The target is the ligand-binding domain of a PucR family transcriptional regulator from Micrococcaceae. The site is made mostly of loops, with a few strand residues and one helical phenylalanine, and it offers both hydrophobic side chains and exposed backbone. Every structure and binding effect below comes from prediction, and none has been measured.

Target: MNEPLRIRSLTDIPALGSRVVAGAGGLDREVVWAHSCEMPDPTQWLGPDELLMTVGLCVPSGAGEQVSFIGRLDDSRLAAIAIGDELMSPPLSQAMLDEADRRGFPILLISHKVPFAAIGRTVAAANSSIQTRIRE

Starting binder, 75 residues: MFRYLFGYYSPEELAEEFSPIFRYYADNDKPPFAGFSKKRLQNLLEVFQDLAKEGYLSEDIRKFARQAEEALRSQ

In silico complex, binder last:
């Protein structure tokens, strides 16, 4: 409870229904907040160490654009992206997954039975404990 | 009422997430949904039907739905 929450911490909770599809080298990235966003450029709304949760409307359809998208998220120092699986997201290209692997930027797929609010509450609870300790 | 996206978002949350998208496209005069597959557009239109049933169908959401329908017809 006294250590920062990491992406691996979320993936180790079966009830959150996540699986890692790329960027496993980044599972030790800290997560200080989780934010859902469907805007075309989520980097305008999220910042360092934040987990982006999306059903995939912000994910571009073309493979080259998907590589650039991963680059922008990583350059903005987001912790990871969690994508609701299958219906609203375009297919994730191998080029996107390879770029995430190269950068160590985790891409998670989230089961449709898991509310994003449940993930957000988990991160918020951990963040609240950290905030209390730090403010001392 | 059960719909696929209500697993990730409540209806209220889903409506809130979609309103900024409308403002973005309107403000930037950009074509929405470029490159969306037929299946993806059909799923999106089902979301609008669900939002309407829950009472969340505003003018902005109706405009978004019409643009998605037009994109679907163009395929």
């Amino acid at each position: 409870m006294n250590e920062p929450l990491r992406i691996r911490s979320l993936t180790d909770i079966p009830a959150l229904g996540s699986r890692v599809v790329a960027g496993a080298g980044g599972l030790d990235r800290e997560v200080v907040w989780a934010h859902s966003c469907e805007m075309p450029d989520p980097t305008q709304w999220l910042g360092p160490d934040e987990l982006l949760m999306t059903v995939g409307l912000c994910v571009p359809s073309g493979a080259g654009e998907q590589v650039s998208f991963i680059g922008r998220l990583d350059d903005s120092r987001l912790a990871a992206i969690a994508i609701g699986d299958e219906l609203m997201s375009p297919p994730l290209s191998q080029a996107m997954l390879d770029e995430a692997d190269r950068r160590g930027f985790p891409i998670l797929l989230i089961s449709h039975k898991v509310p994003f609010a449940a993930i957000g509450r988990t991160v918020a609870a951990a963040n609240s404990s950290i905030q209390t300790r730090i403010r001392e | 009422m059960f719909r696929y996206l209500f697993g990730y978002y409540s209806p209220e949350e889903l409506a809130e997430e979609f309103s900024p998208i409308f403002r973005y496209y309107a403000d930037n005069d950009k074509p929405p949904f470029a490159g969306f597959s037929k299946k993806r557009l059909q799923n999106l239109l089902e979301v609008f039907q669900d939002l309407a049933k829950e009472g969340y169908l505003s003018e902005d959401i109706r405009k978004f739905a019409r643009q998605a329908e037009e994109a679907l017809r163009s395929q």

In the starting model, the binder's first helix and the loop after it lie against target V55, D85 and the stretch from I110 to F116. The second helix runs along target S36 to P40, and the third meets G56 and L87 to P90. Substitutions always refer to the binder, and each variant is built on and compared with the current lead, initially this starting design.

Under E17D/I21V/N43D, predicted affinity drops. In the lead, binder E17 hydrogen-bonds to target S36, I21 rests on target E38 and M39, and N43 bonds to the target L87 backbone. Shortening the first two could put their partners out of reach, and aspartate lacks asparagine's donor group. The variant cannot be placed reliably, though, and the blame cannot be divided.

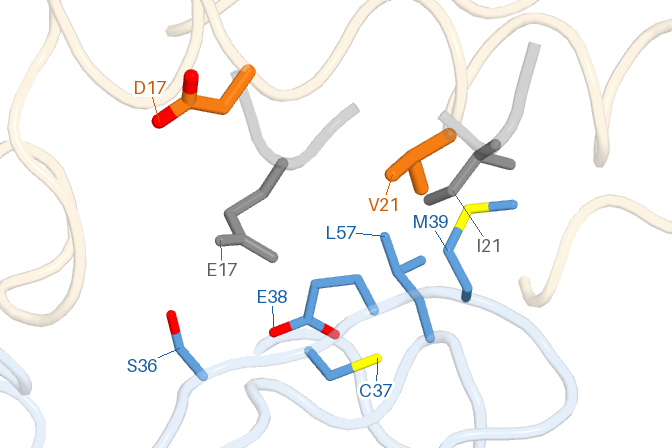
I21V and E17D near target S36, E38 and M39, with old side chains in gray, new ones in orange and target residues in blue. These views use one predicted model apiece and draw its polar contacts as dashes; the text goes by what most predictions agree on, which may be fewer bonds.

Carrying Y8E, the binder is predicted to bind far more weakly than the lead. Binder Y8, in the first helix, nestles among target V55, G84, I110, S111, H112 and F116 and hydrogen-bonds to D85 and nearby backbone. The variant has no dependable bound structure, but replacing a ring with a charge in this largely nonpolar spot, beside an aspartate, is a plausible cause.

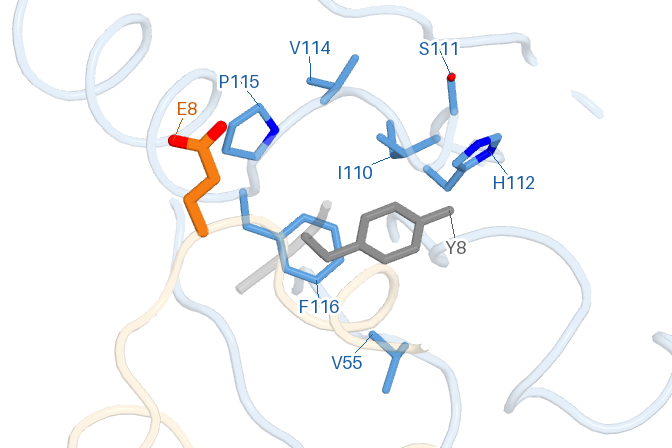
Y8E overlaid on the earlier pose, among target V55, I110, H112 and F116.

The L5K change is about neutral for predicted binding. Binder L5 in the first helix touches target V55, whereas the lysine lies against L87. Binder F6 picks up V55 and M88, which may compensate, while Y4 loses its contacts with the D85 side chain and H112. The lead stays.

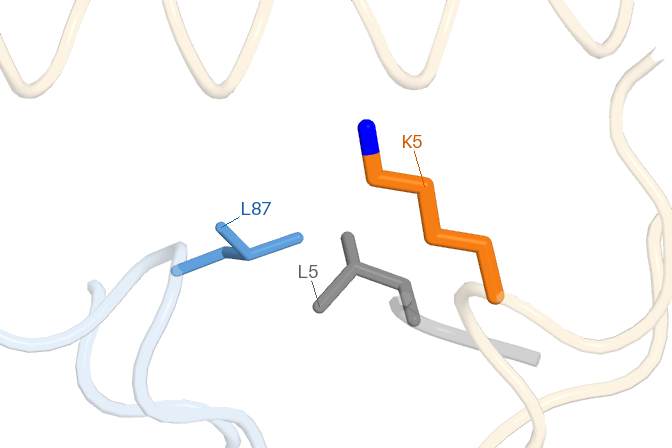
L5K beside target L87, with the old binder overlaid on the new pose.

With E17Y alone, modelled binding worsens. Tyrosine replaces the second-helix glutamate that bonds to target S36, and the variant's placement is uncertain. A large, rigid ring may simply fit poorly against this edge of the site.

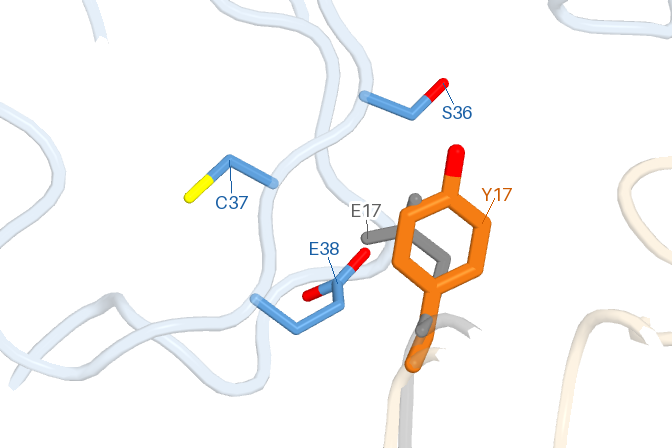
E17Y beside target S36, C37 and E38.

Under Y8H/E17Y/N43L, predicted affinity falls, again without a trustworthy pose. Histidine is smaller than the tyrosine it replaces, and leucine cannot keep the side-chain bond to the target L87 backbone. Since E17Y is unfavorable by itself, the result says little about either.

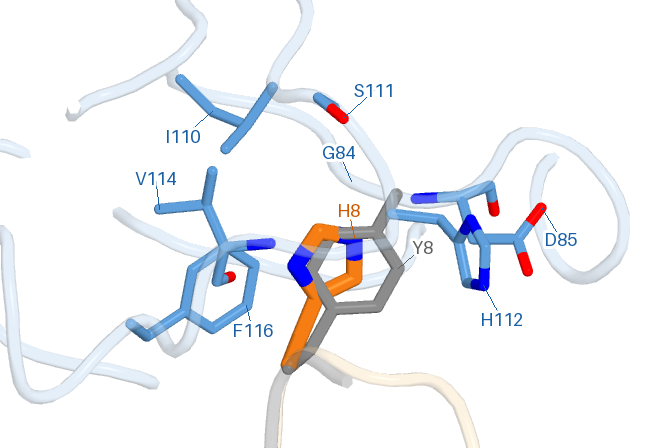
Y8H among target G84, D85, I110, H112 and F116.

Carrying Y4T, the binder improves in predicted binding and becomes the current lead. Binder Y4, near the start of the first helix, hydrogen-bonds to target D85 and leans on L87 and H112, while threonine only grazes L87. Elsewhere, binder L5 gains target L87 and binder Y25 gains target P40. Perhaps removing the bulky ring lets the binder settle better, which would be worth more than the lost bonds.

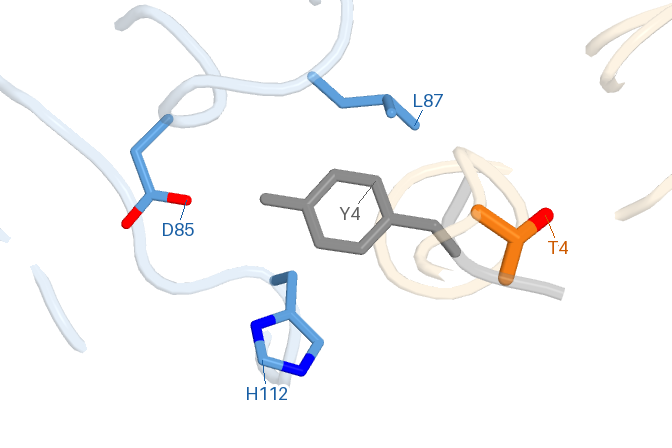
Y4T near target D85, L87 and H112.

The R3A/G7D/E17I change hurts predicted binding. Binder R3 and G7 hardly meet the target, and both replacements contact target H112. E17, which in this lead bonds to the target E38 backbone, becomes an isoleucine that keeps only nonpolar contact with E38. Binder R40 gains target M88, but F18 loses L57 and N43 loses its bond to L87. No single substitution can be singled out.

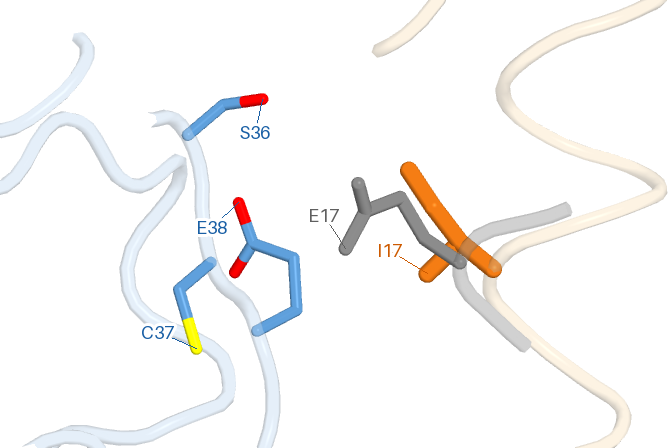
E17I beside target S36, C37 and E38.

With P20V/R40F/N43L, modelled binding worsens sharply and no convincing pose emerges. Binder P20 touches target M39. In the third helix, R40 hydrogen-bonds to target S61 and the backbone of G56 and M88, and N43 to the backbone of L87. Phenylalanine and leucine can supply none of these bonds, a likely but unisolated cause.

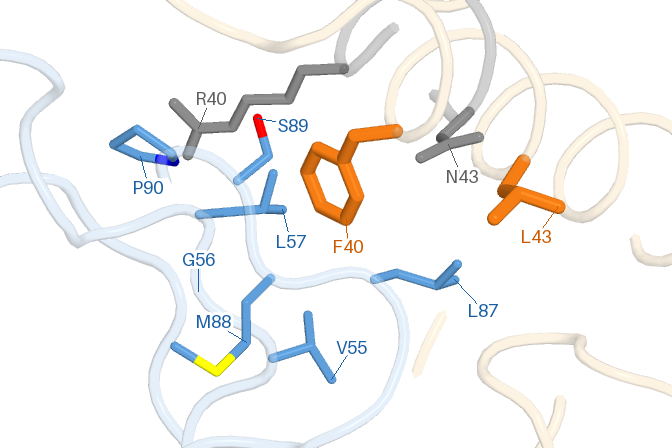
R40F and N43L near target G56, L87, M88 and P90.

Under G7D alone, predicted affinity falls steeply. Binder G7 in the first helix just brushes target H112, V114 and P115, and the variant cannot be positioned with confidence. A carboxylate may be unwelcome so close to backbone carbonyls. The earlier triple containing G7D lost less, so the cost seems to depend on context.

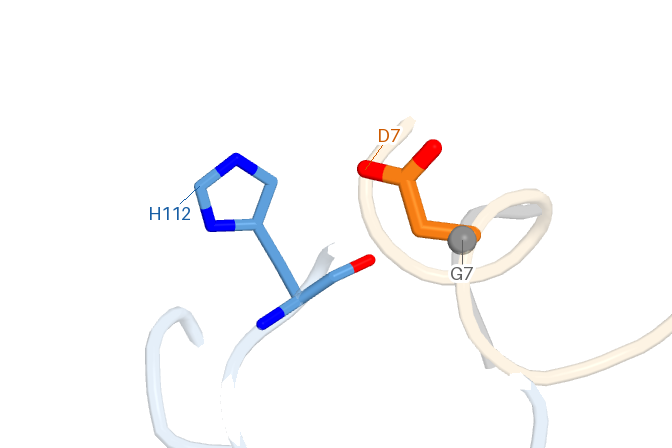
G7D next to target H112.

Carrying E17I/I21L/K39R, the binder is predicted to bind better, and all three substitutions enter the lead. Binder I17 stays against target E38 without the glutamate's hydrogen bond, L21 keeps M39 but lets go of E38, and position 39 has no stable contact as lysine or arginine. Binder F18 also loses target L57. The contacts do not explain the gain, although removing an acid from beside E38 could help. E17I also appeared in a losing variant, so it guarantees nothing alone.

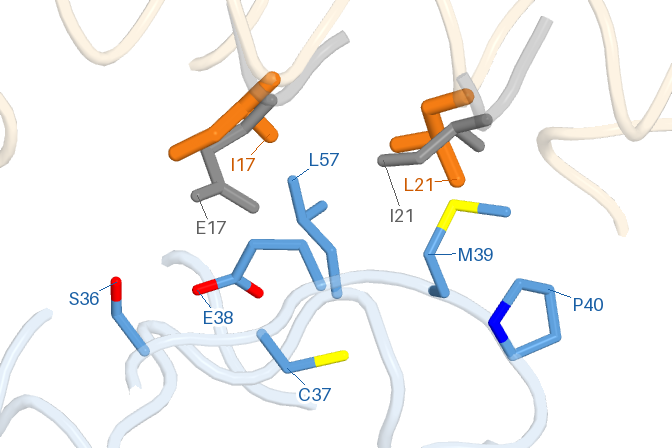
I21L and E17I along target E38, M39 and P40.

The L5Y/Y9F/R40D change badly hurts predicted binding, and the binder shifts on the target. Position 5 leaves target V55 and M88. Binder Y9, in the loop after the first helix, contacts target S36, E38, V55 and F116 and hydrogen-bonds to E38, whereas phenylalanine has no hydroxyl and moves toward L87, P115 and F116. D40 retains M88 contact but none of arginine's bonds. Even the unchanged Y8 loses V55, G84 and D85, suggesting that the anchors depend on one another.

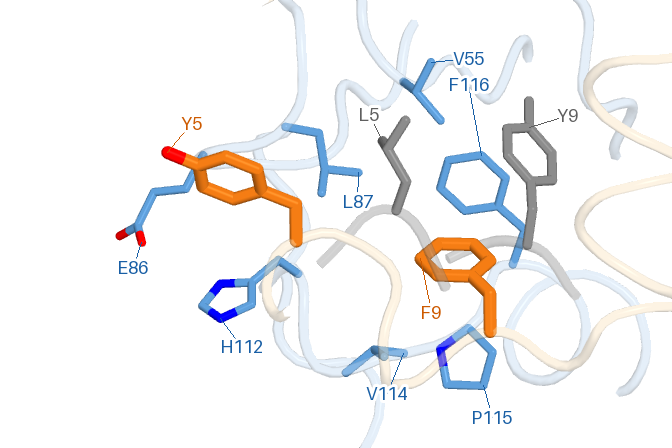
Y9F and L5Y near target V55, L87, P115 and F116.

With R40M alone, modelled binding is far worse. The arginine bonds to the backbone of target G56 and M88 and lies along M88, S89 and P90. Methionine gives all of that up for contact with L57, which binder F18 also regains. A long, flexible side chain is apparently not enough, and the site seems to want arginine's hydrogen-bond donors.

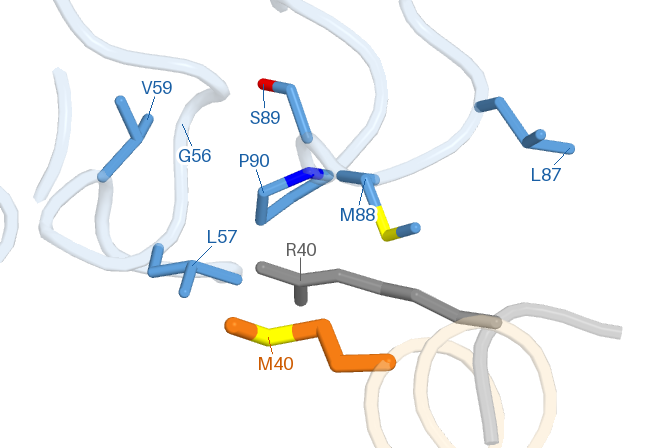
R40M among target G56, L57, M88 and P90.

Under G7N/P20A/L44M, predicted affinity rises, making this the current lead. Where glycine scarcely reached, binder N7 rests against target H112 and hydrogen-bonds to its backbone. A20 skims target M39 as the proline did, M44 keeps the leucine's contact with target M88, and L21 gains E38. The amide can donate a bond where aspartate cannot, an appealing explanation, but replacing a proline within the second helix could also contribute.

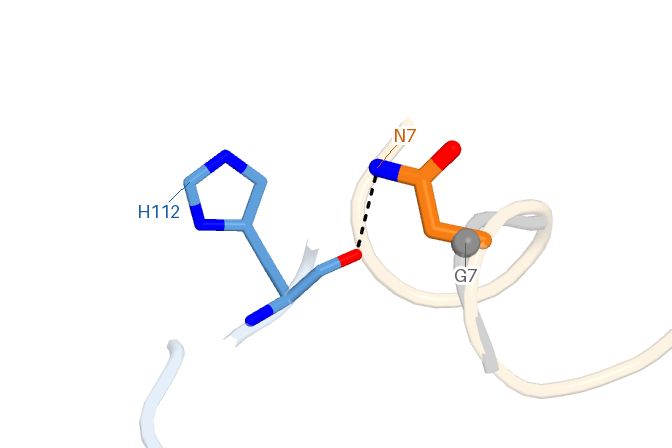
G7N next to target H112.

Carrying F2W/Y8F/I17G, the binder is predicted to be severely impaired. Position 2 stays clear of the target. Binder F8 keeps the ring contacts and the main-chain bond to target F116, but loses the bonds to the backbone of D85, I110 and H112. G17 gives up target E38 and may loosen the second helix. Either loss could be responsible.

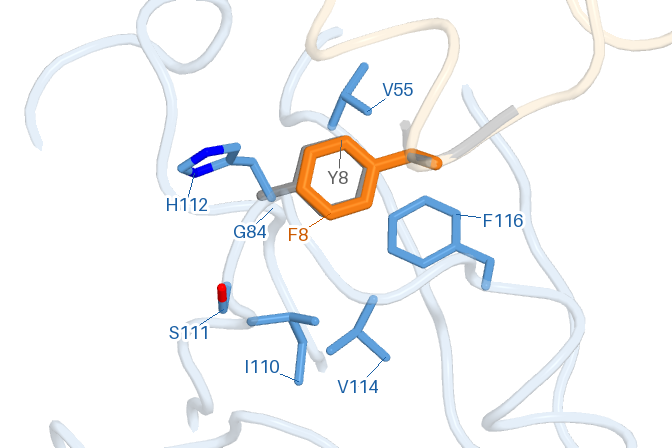
Y8F among target V55, G84, I110, H112 and F116.

The F2H/N7D/L21R change strongly hurts predicted binding. Position 2 again makes no lasting contact, and D7 loses asparagine's hold on target H112. Binder R21 leaves target M39 and bonds to the backbone of E38 and L57. Meanwhile binder Y8 loses I110, S111 and its main-chain bond to F116. This fits the earlier trouble with aspartate at position 7, though R21 may share the cost.

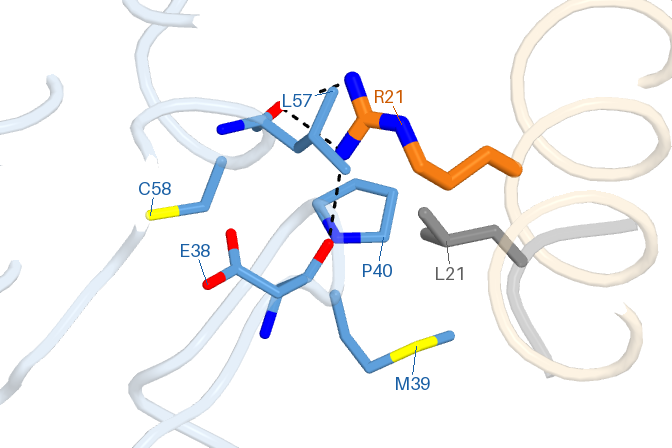
L21R near target E38, M39, P40 and L57.

With R3P, modelled binding holds about level, and the lead is kept. Neither residue engages the target consistently from this N-terminal loop, which probably explains the tolerance. Binder N43 adds some contact with target L87, to no evident benefit.

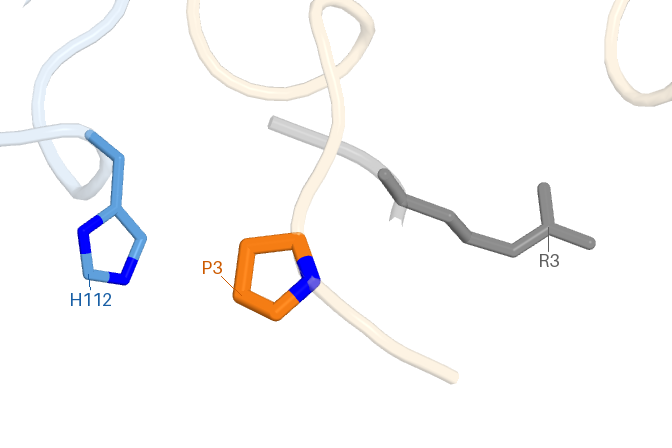
R3P in the vicinity of target H112.

Under L21Y, predicted affinity drops a long way. Binder L21 sits against target E38 and M39. Tyrosine keeps E38 but trades M39 for L57, bonding to its backbone, and binder F18 reaches L57 too. As with arginine here, a larger polar residue finds new bonds while abandoning M39, so a snug aliphatic fit on M39 appears to matter more.

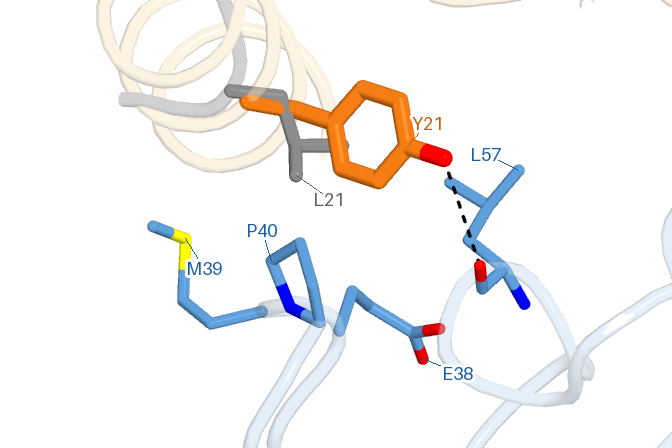
L21Y near target E38, M39, P40 and L57.

Carrying Y8H/A20E/N43T, the binder is essentially unchanged in predicted binding and does not replace the lead. Binder H8 keeps most of the ring contacts and the main-chain bond to target F116, and bonds to the V114 backbone in place of tyrosine's other partners. E20 has no steady contact, and T43 touches target L87 without bonding to it. Binder R40 loses its G56 bond and its nonpolar contact with M88. A polar ring thus seems workable at position 8, at least in this combination, and the bond from N43 dispensable.

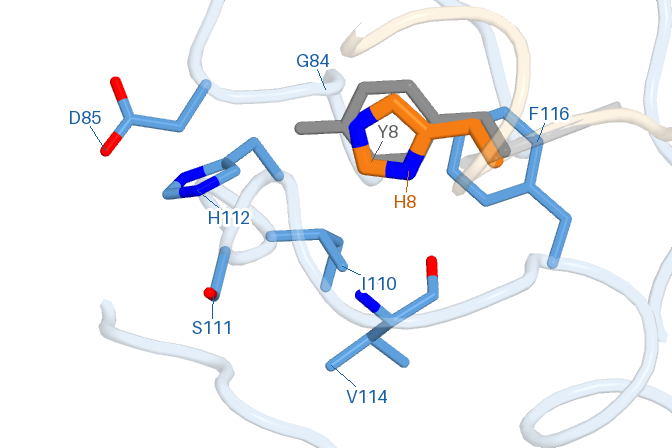
Y8H among target G84, I110, H112, V114 and F116.

The Y9L/I17L/N43E change greatly weakens predicted binding. Binder L9 retains only target F116, losing S36, V55 and the bond to E38. L17 still touches E38, and E43 lies against L87 without a hydrogen bond. Binder N7, L21 and R40 each lose a contact too, which new ones to target L57 and H112 do not offset. Loss of the tyrosine is the natural suspect, but position 9 is never changed alone.

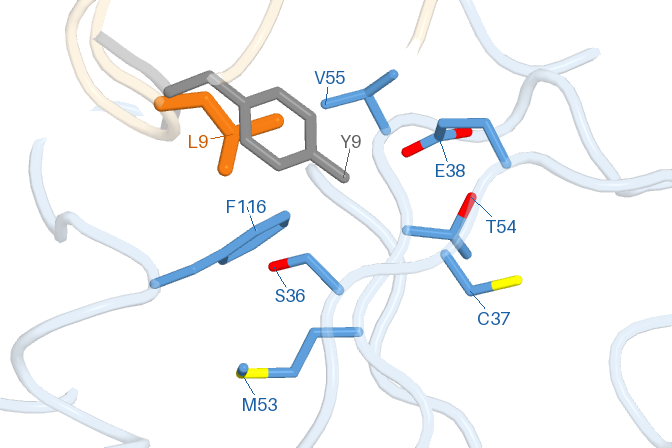
Y9L near target S36, E38, V55 and F116.

The best design overall is the lead carrying Y4T/G7N/E17I/P20A/I21L/K39R/L44M. It is predicted to bind far better than the starting binder, with a confidently modelled interface.

Final sequence: MFRTLFNYYSPEELAEIFSALFRYYADNDKPPFAGFSKRRLQNMLEVFQDLAKEGYLSEDIRKFARQAEEALRSQ

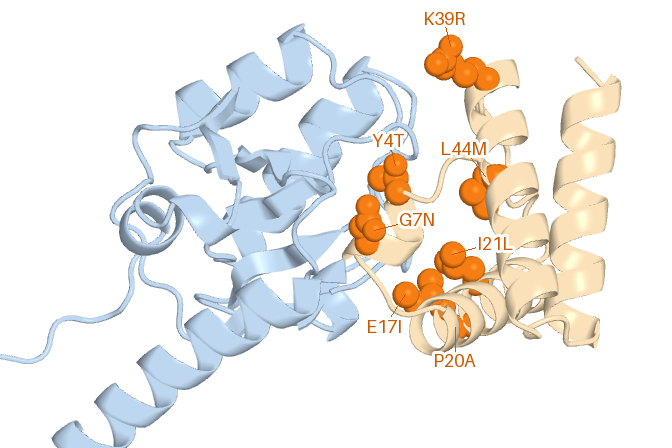
The final complex, with the target in pale blue, the binder in pale orange and side chains that differ from the start as orange spheres.

For this target, the predictions favor a polar aromatic at binder position 8, with tyrosine the best supported, to fill the space among target V55, I110, H112 and F116 and bond to the surrounding backbone. They favor arginine at 40 for the backbone of target G56 and M88, and leucine at 21 against M39. With evidence only from combined changes, they also favor tyrosine at 9 to bridge target E38 and F116, asparagine at 7 for H112 and isoleucine at 17 beside E38. Threonine is preferred to tyrosine at 4. Nonpolar contacts from binder L5, Y24, Y25, F36 and M44 complete the interface, while positions 3 and 5, and probably 43, allow some latitude.

The predictions argue against acids at 7 and 8, tyrosine at 17, large polar residues at 21 and giving up the arginine at 40. They also caution against chasing extra hydrogen bonds, since several variants gain one while losing the contacts that appear to seat the binder.